# Fitting a minibinder to a strand of archease

An isoleucine sits on a β-strand of the archaeal protein archease, a hydrophobic side chain between a glutamate and a lysine. Archease is our target, and our binder is a 67-residue miniprotein. Every structure and change in binding here comes from computer prediction, with no laboratory measurement.

Target sequence: MNYEYLDTSTADLTIRAFGKDLKEAFTNSAMAVFNTMVDAGSVSEQEIKLVSKKAKDIKSLFYDFIEEIIYFHDAEGLVFKTVKVEDIDEKNNTLRAVFKGENFNPKKHKPKNNIKAITYYDMKISHKNSGFEIEFTLDL

Starting binder: GRRREPRSKYPFEFGGNDYVLAVEYWDDTGEIISLKSWQRDPDNPDSYHLANMTDDLLAAVLEVLAR

Here is the predicted structure of the unmutated complex.
Amino acid sequence: MNYEYLDTSTADLTIRAFGKDLKEAFTNSAMAVFNTMVDAGSVSEQEIKLVSKKAKDIKSLFYDFIEEIIYFHDAEGLVFKTVKVEDIDEKNNTLRAVFKGENFNPKKHKPKNNIKAITYYDMKISHKNSGFEIEFTLDL
Amino acid sequence: GRRREPRSKYPFEFGGNDYVLAVEYWDDTGEIISLKSWQRDPDNPDSYHLANMTDDLLAAVLEVLAR
Repeated sequence: MNYEYLDTSTADLTIRAFGKDLKEAFTNSAMAVFNTMVDAGSVSEQEIKLVSKKAKDIKSLFYDFIEEIIYFHDAEGLVFKTVKVEDIDEKNNTLRAVFKGENFNPKKHKPKNNIKAITYYDMKISHKNSGFEIEFTLDL
Repeated sequence: GRRREPRSKYPFEFGGNDYVLAVEYWDDTGEIISLKSWQRDPDNPDSYHLANMTDDLLAAVLEVLAR
């Protein structure tokens, strides 16, 4: 199981994502966000976005990582199919990632949700025996 | 806030086809924002279409950038 959507109010969507390591958990979290916006299966990998982030701690790093998706969508009209988190440095709280997607096309893509923001205060990043779990909420 | 730099364009060949790599940069850091590959139509050489960035094409693109 890569991620699941949890029942919330009509104004919020809570996601629980899993990974064997932190890179995979970040990747699966982003994949859940992609599928919140559109059916990611309908998206072609025509534009590559290269993302580097540095933050004060791992929760802030995750916040900035997801916020970049919202930014690209709102500012550039992008929707995404895949992401690869190339590197996470937990000592320095940096990441590098490669996003693949294309501009939203209403003749091709059926919109799902508009995302206003990721919320910070209820975010949980847990290291468990089987890997990592990230639980976070999107404000719709 | 961040602004895009003007695009840089780099012609290259891959898999028997001609391409133009378009690169956008952040104006404050000079880091790469985005990559697109435009494939030239062999039947209409003044026309290009935006190519799917498969793993193999992306590898070729990254080699072009490393030159």

That isoleucine is target I48. The binder's third strand pairs with its strand, making backbone hydrogen bonds from binder I33 to target L50 and from binder L35 to I48. Binder L35 and M53 rest against I48, while binder R4, K36 and D55 form salt bridges with target E76, E47 and K100, respectively.

## R2→N + E31→D

The mutant R2→N + E31→D is predicted to bind about as well as the start, which remains the current lead. Asparagine removes a positive charge near target K53, and binder position 31 has no lasting target contact either way. Binder E24 gains a salt bridge to target K49, but binder R4 stops packing against target E76.

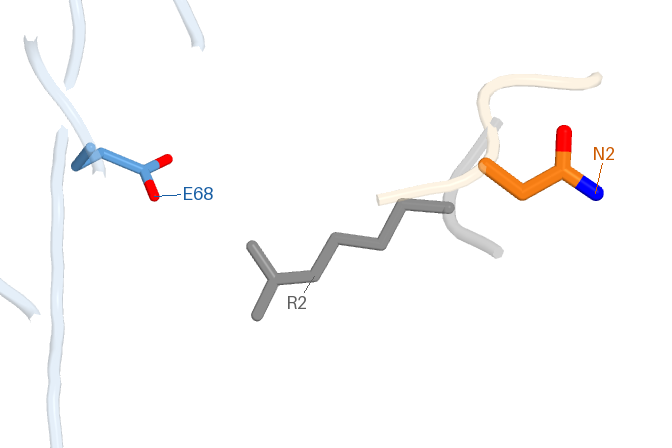
R2→N near target E68, with the old side chain gray, the new one orange and the target residue blue. Dashes in these pictures mark polar contacts in a single prediction; a bond that most other predictions lack is treated as absent in the text.

## R4→Y + L35→I + N52→D + L58→M

Predicted binding is also little changed by R4→Y + L35→I + N52→D + L58→M, so we keep the start. Binder I35 preserves leucine's backbone bond and packing with target I48, and binder M58 joins it there. The salt bridges to target E76 and K100 disappear, so gains and losses may cancel.

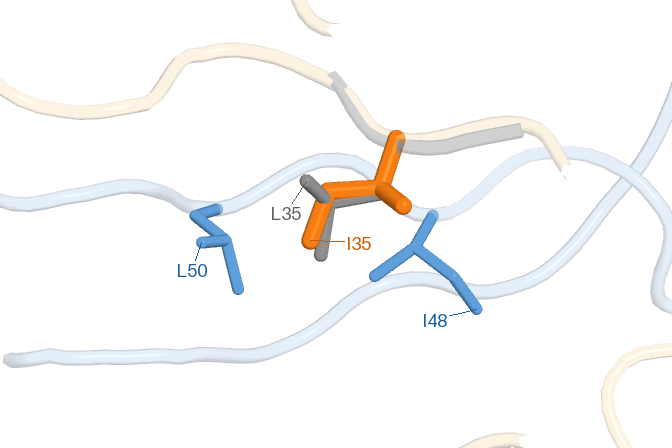
L35→I beside target I48 and L50.

## I33→V + M53→F

With I33→V + M53→F, the design is predicted to bind better and becomes the current lead. Valine keeps the backbone bond to target L50 but no longer lies against target K49. In a binder loop, F53 retains the backbone bond to target E45 and covers target Q46 as well as I48. The broad ring may suit that surface, though we cannot separate the two replacements.

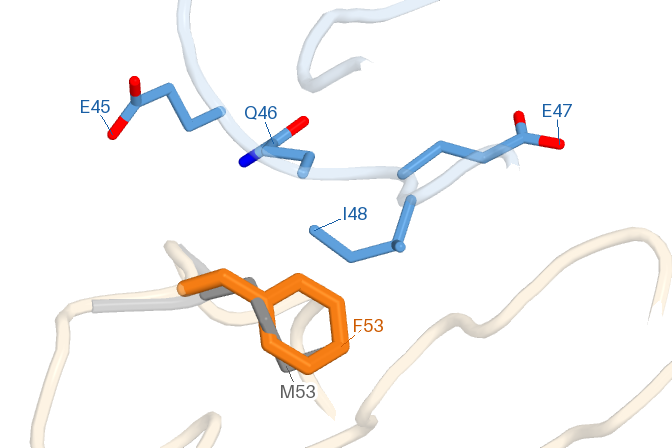
M53→F alongside target E45, Q46, E47 and I48.

## I32→P

I32→P alone is predicted to bind better, and we carry it forward. Proline, in the loop just before the pairing strand, touches target L50 as isoleucine did. Binder L35 now reaches that leucine too, binder S34 hydrogen-bonds to target E47, and binder R4 settles against target E76. Proline restricts the backbone, which plausibly helps align the strand.

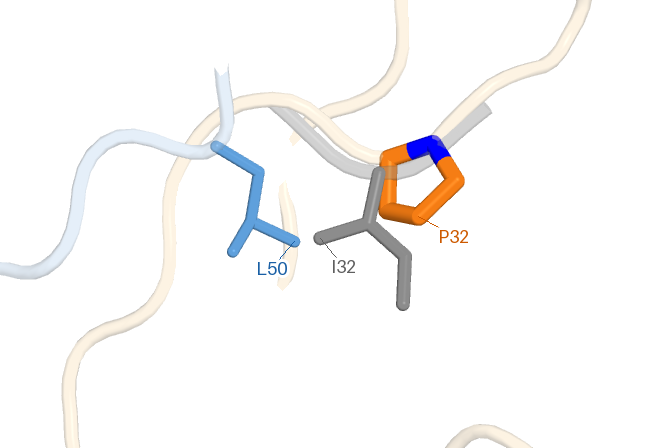
I32→P next to target L50.

## P32→I + L35→M + K36→Q + N52→E

The combination P32→I + L35→M + K36→Q + N52→E is predicted to bind worse than the current lead. The proline is gone, binder M35 misses target L50, and binder Q36 offers target E47 a hydrogen bond in place of a salt bridge. Binder E52 gives up asparagine's hydrogen bond to target Q46 and puts negative charge beside target E45. Any of these could contribute.

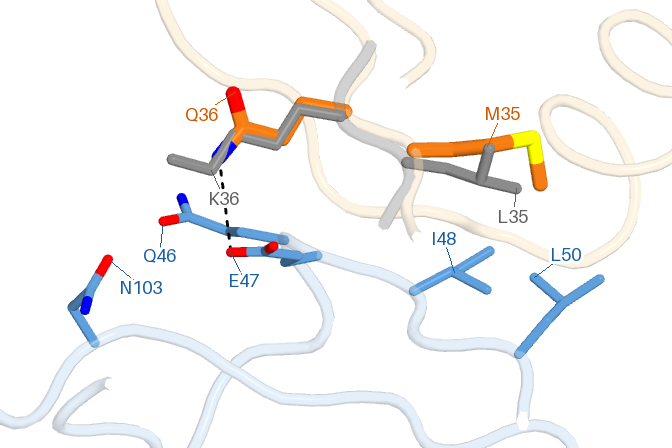
L35→M + K36→Q with target Q46, E47, I48, L50 and N103.

## N52→F

A single replacement, N52→F, gives far worse predicted binding. Phenylalanine cannot supply this loop's side-chain hydrogen bond to target Q46, finds no stable contact of its own, and leaves the binder docked differently. A small polar residue probably suits the position, consistent with aspartate being tolerated earlier.

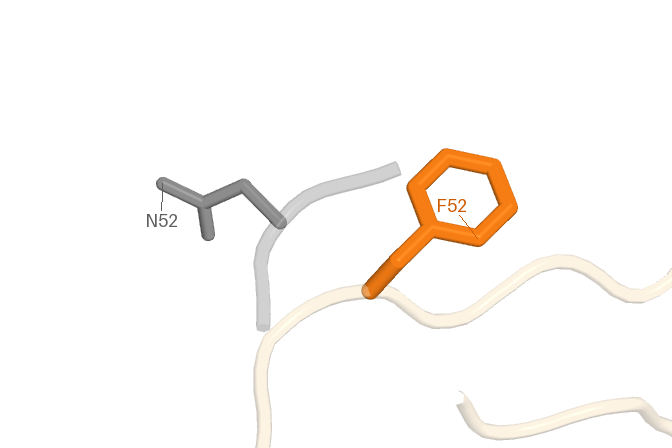
N52→F, with the old binder superimposed on the new pose.

## P32→N + V33→A + K36→Y + L58→R

The mutant P32→N + V33→A + K36→Y + L58→R is predicted to bind far worse. Binder positions 32 and 33 lose their packing against target L50 and F72, and tyrosine cannot keep the salt bridge to target E47. From the binder's helix, R58 pairs with target E86 but also approaches the positive target K100. The new contacts apparently fail to repay the losses along the strand.

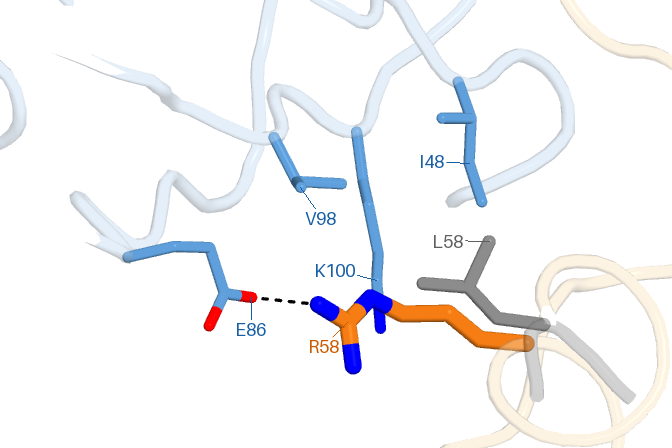
L58→R among target I48, E86, V98 and K100.

## R2→H + W26→S + S47→E + V61→S

For R2→H + W26→S + S47→E + V61→S, the prediction is better binding, and all four enter the current lead. Binder H2 leans against Y71 on a target helix, while binder R4 loses both its salt bridge to target E76 and its proximity to the like-charged target K49. The other replacements make no persistent target contact, so the cause of the gain is unclear.

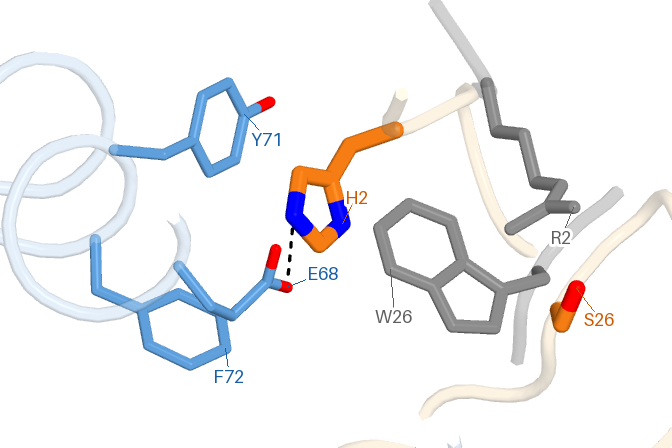
R2→H + W26→S with target E68, Y71 and F72.

## S34→D + L35→F

Predicted binding becomes far worse with S34→D + L35→F. Binder D34 gains a salt bridge to target K49 but sits near the acidic target E47 and E76. Binder F35 keeps leucine's contacts, yet the binder's own L50 loses its backbone hydrogen bond to target Q46. Repulsion, extra bulk or both may disturb the pairing.

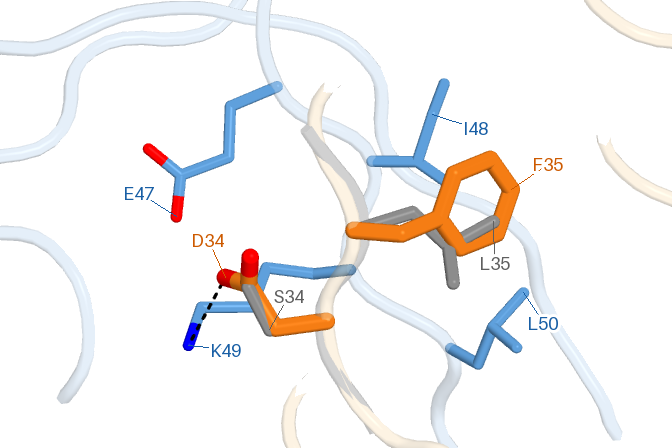
S34→D + L35→F opposite target E47, I48, K49 and L50.

## N52→H + F53→W

Together, N52→H + F53→W give a mutant predicted to bind far worse. Histidine hydrogen-bonds to target S44 instead of Q46. Tryptophan spreads over target Q46, E47 and I48, while binder P32 comes away from target L50. Larger rings at one end of the interface may unseat the other end.

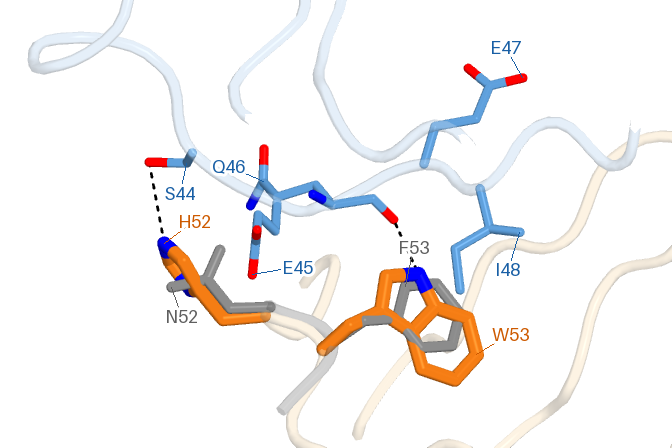
N52→H + F53→W along target S44 through I48.

## R3→P

R3→P makes no appreciable difference to predicted binding, and the current lead stands. Neither residue holds a target contact from this loop near the binder's N-terminus, which probably explains the indifference.

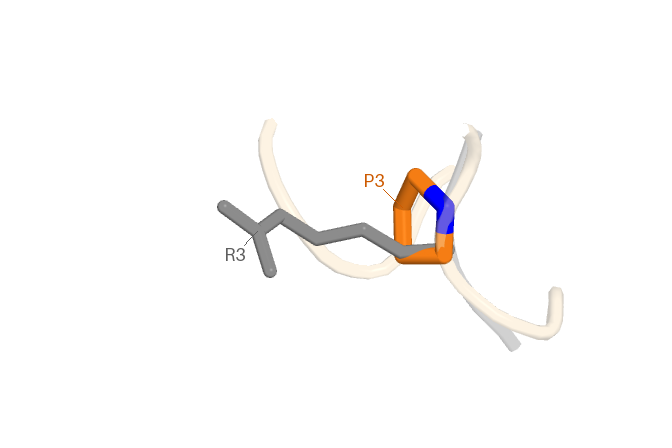
The replacement R3→P in close-up.

## P6→V + S26→W + P32→V + F53→M

We get far worse predicted binding from P6→V + S26→W + P32→V + F53→M. Binder positions 6 and 26 have no regular target partner before or after. Valine still touches target L50, but binder L35 no longer does, and target Q46 loses both the phenylalanine ring and the hydrogen bond from binder N52. The replacements at 32 and 53 are therefore the likelier causes.

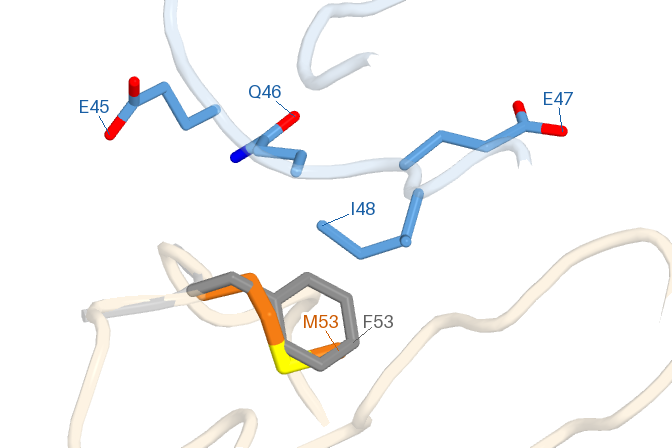
F53→M beside target E45, Q46, E47 and I48.

## P6→T + D27→E + S37→A + T54→S

The mutant P6→T + D27→E + S37→A + T54→S is predicted to bind better and takes over as the current lead. Of the new residues, only S54 so much as brushes the target, at K100. The unchanged binder R3 now forms a salt bridge with target E68 and lies against Y71, albeit near the positive target K53. The benefit may be indirect, and no single replacement can claim it.

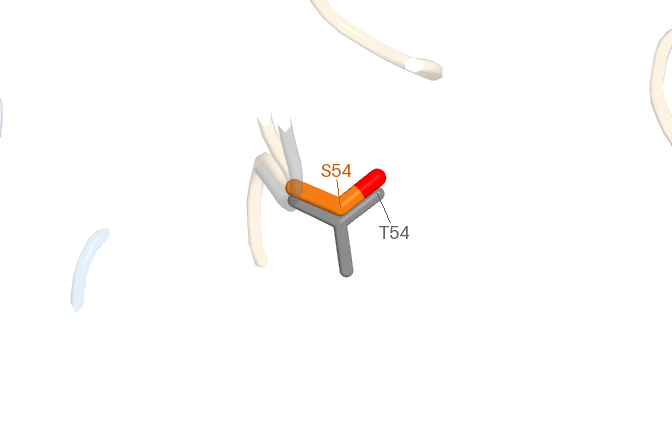
The replacement T54→S in close-up.

## R3→Y + V33→D + L35→F + D55→R

With R3→Y + V33→D + L35→F + D55→R, binding is predicted to be worse. Replacing binder R3 and D55 removes the salt bridges to target E68 and K100. The strand's backbone bonds survive, but binder P32 leaves target L50 and binder S34 loses its hydrogen bond to target E47. Backbone pairing alone seems insufficient to preserve the fit.

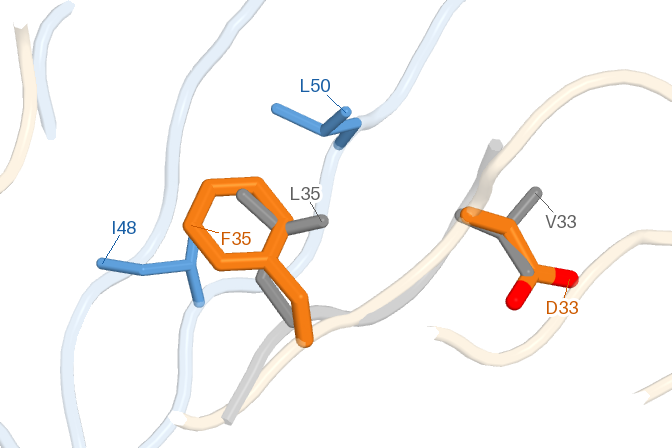
V33→D + L35→F with target I48 and L50.

## E5→Q + S34→R + L35→Y + K36→R

E5→Q + S34→R + L35→Y + K36→R is predicted to bind far worse. Glutamine removes a negative charge near target E76, and tyrosine retains leucine's contacts. The salt bridge to target E47 moves from binder position 36 to R34, which also lies near the positive target K49. Between these opposite target charges, neutral serine may fit more comfortably than either arginine or aspartate.

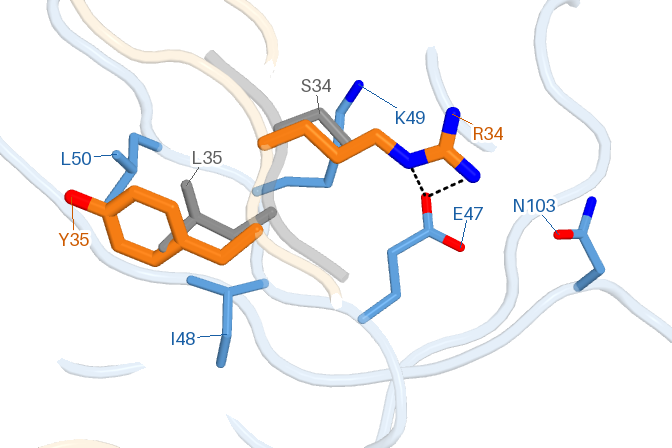
S34→R + L35→Y with target E47, I48, K49, L50 and N103.

## F53→L

On its own, F53→L is predicted to bind worse. Leucine keeps the backbone bonds to target E45 and K100 and still meets I48, but it leaves target Q46 uncovered, and binder N52 loses its hydrogen bond there. Methionine showed the same pattern, suggesting that the phenyl ring supports the arrangement around Q46.

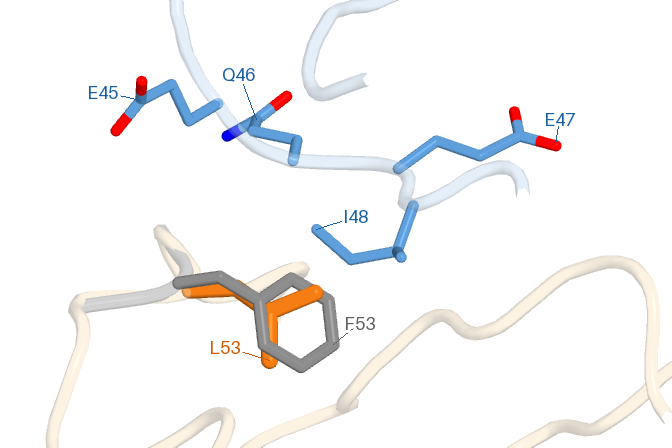
F53→L next to target E45, Q46, E47 and I48.

## R3→Y + S34→R + L35→Y + N52→G

Far worse binding is predicted for R3→Y + S34→R + L35→Y + N52→G. It replaces the side chains that supply a salt bridge to target E68, hydrogen bonds to target E47 and Q46, and packing against target I48 and L50. The mutant cannot be placed reliably on the target, so we have no new contacts to interpret.

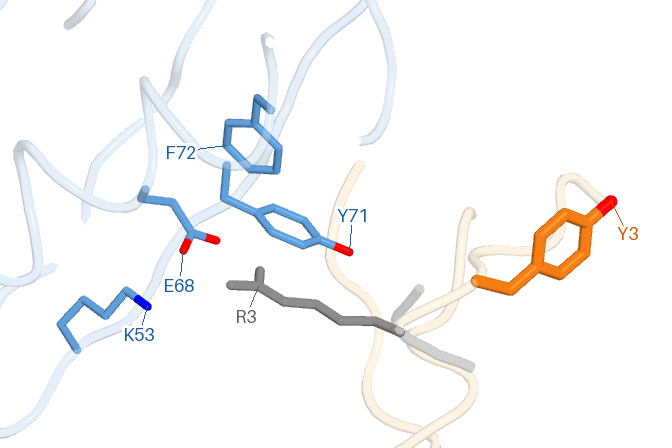
R3→Y, with the mutant overlaid on the earlier design's pose, near target K53, E68, Y71 and F72.

## What archease wants from a binder

The best design, predicted to bind far better than the start, carries R2→H + P6→T + W26→S + D27→E + I32→P + I33→V + S37→A + S47→E + M53→F + T54→S + V61→S.

Final binder: GHRRETRSKYPFEFGGNDYVLAVEYSEDTGEPVSLKAWQRDPDNPDEYHLANFSDDLLAASLEVLAR

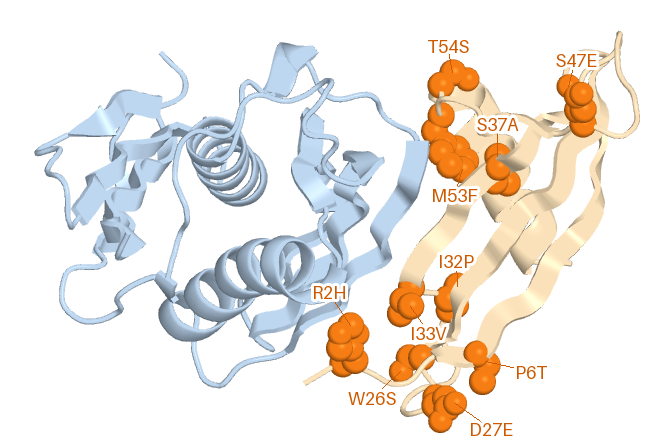
The final complex, with the target pale blue, the binder pale orange and side chains that differ from the start as orange spheres.

The predictions favor a binder strand that pairs with target I48 and L50 and covers them with moderately sized hydrophobic side chains. On the binder, that means proline at 32 leading into valine at 33 and leucine at 35, with L58 contributing from the helix. Around target Q46, they favor a small polar residue at binder position 52 and phenylalanine at 53. Positions 32, 52 and 53 have the clearest evidence, because each is tested alone.

Around this core, the favored design matches binder S34 and K36 to target E47, binder D55 to target K100, and binder R3 to target E68. The predictions argue against rings at binder position 52 and against leucine, methionine or tryptophan at 53. They also disfavor a charge at 34 or an aromatic residue at 35, although those replacements appear only in combination with others.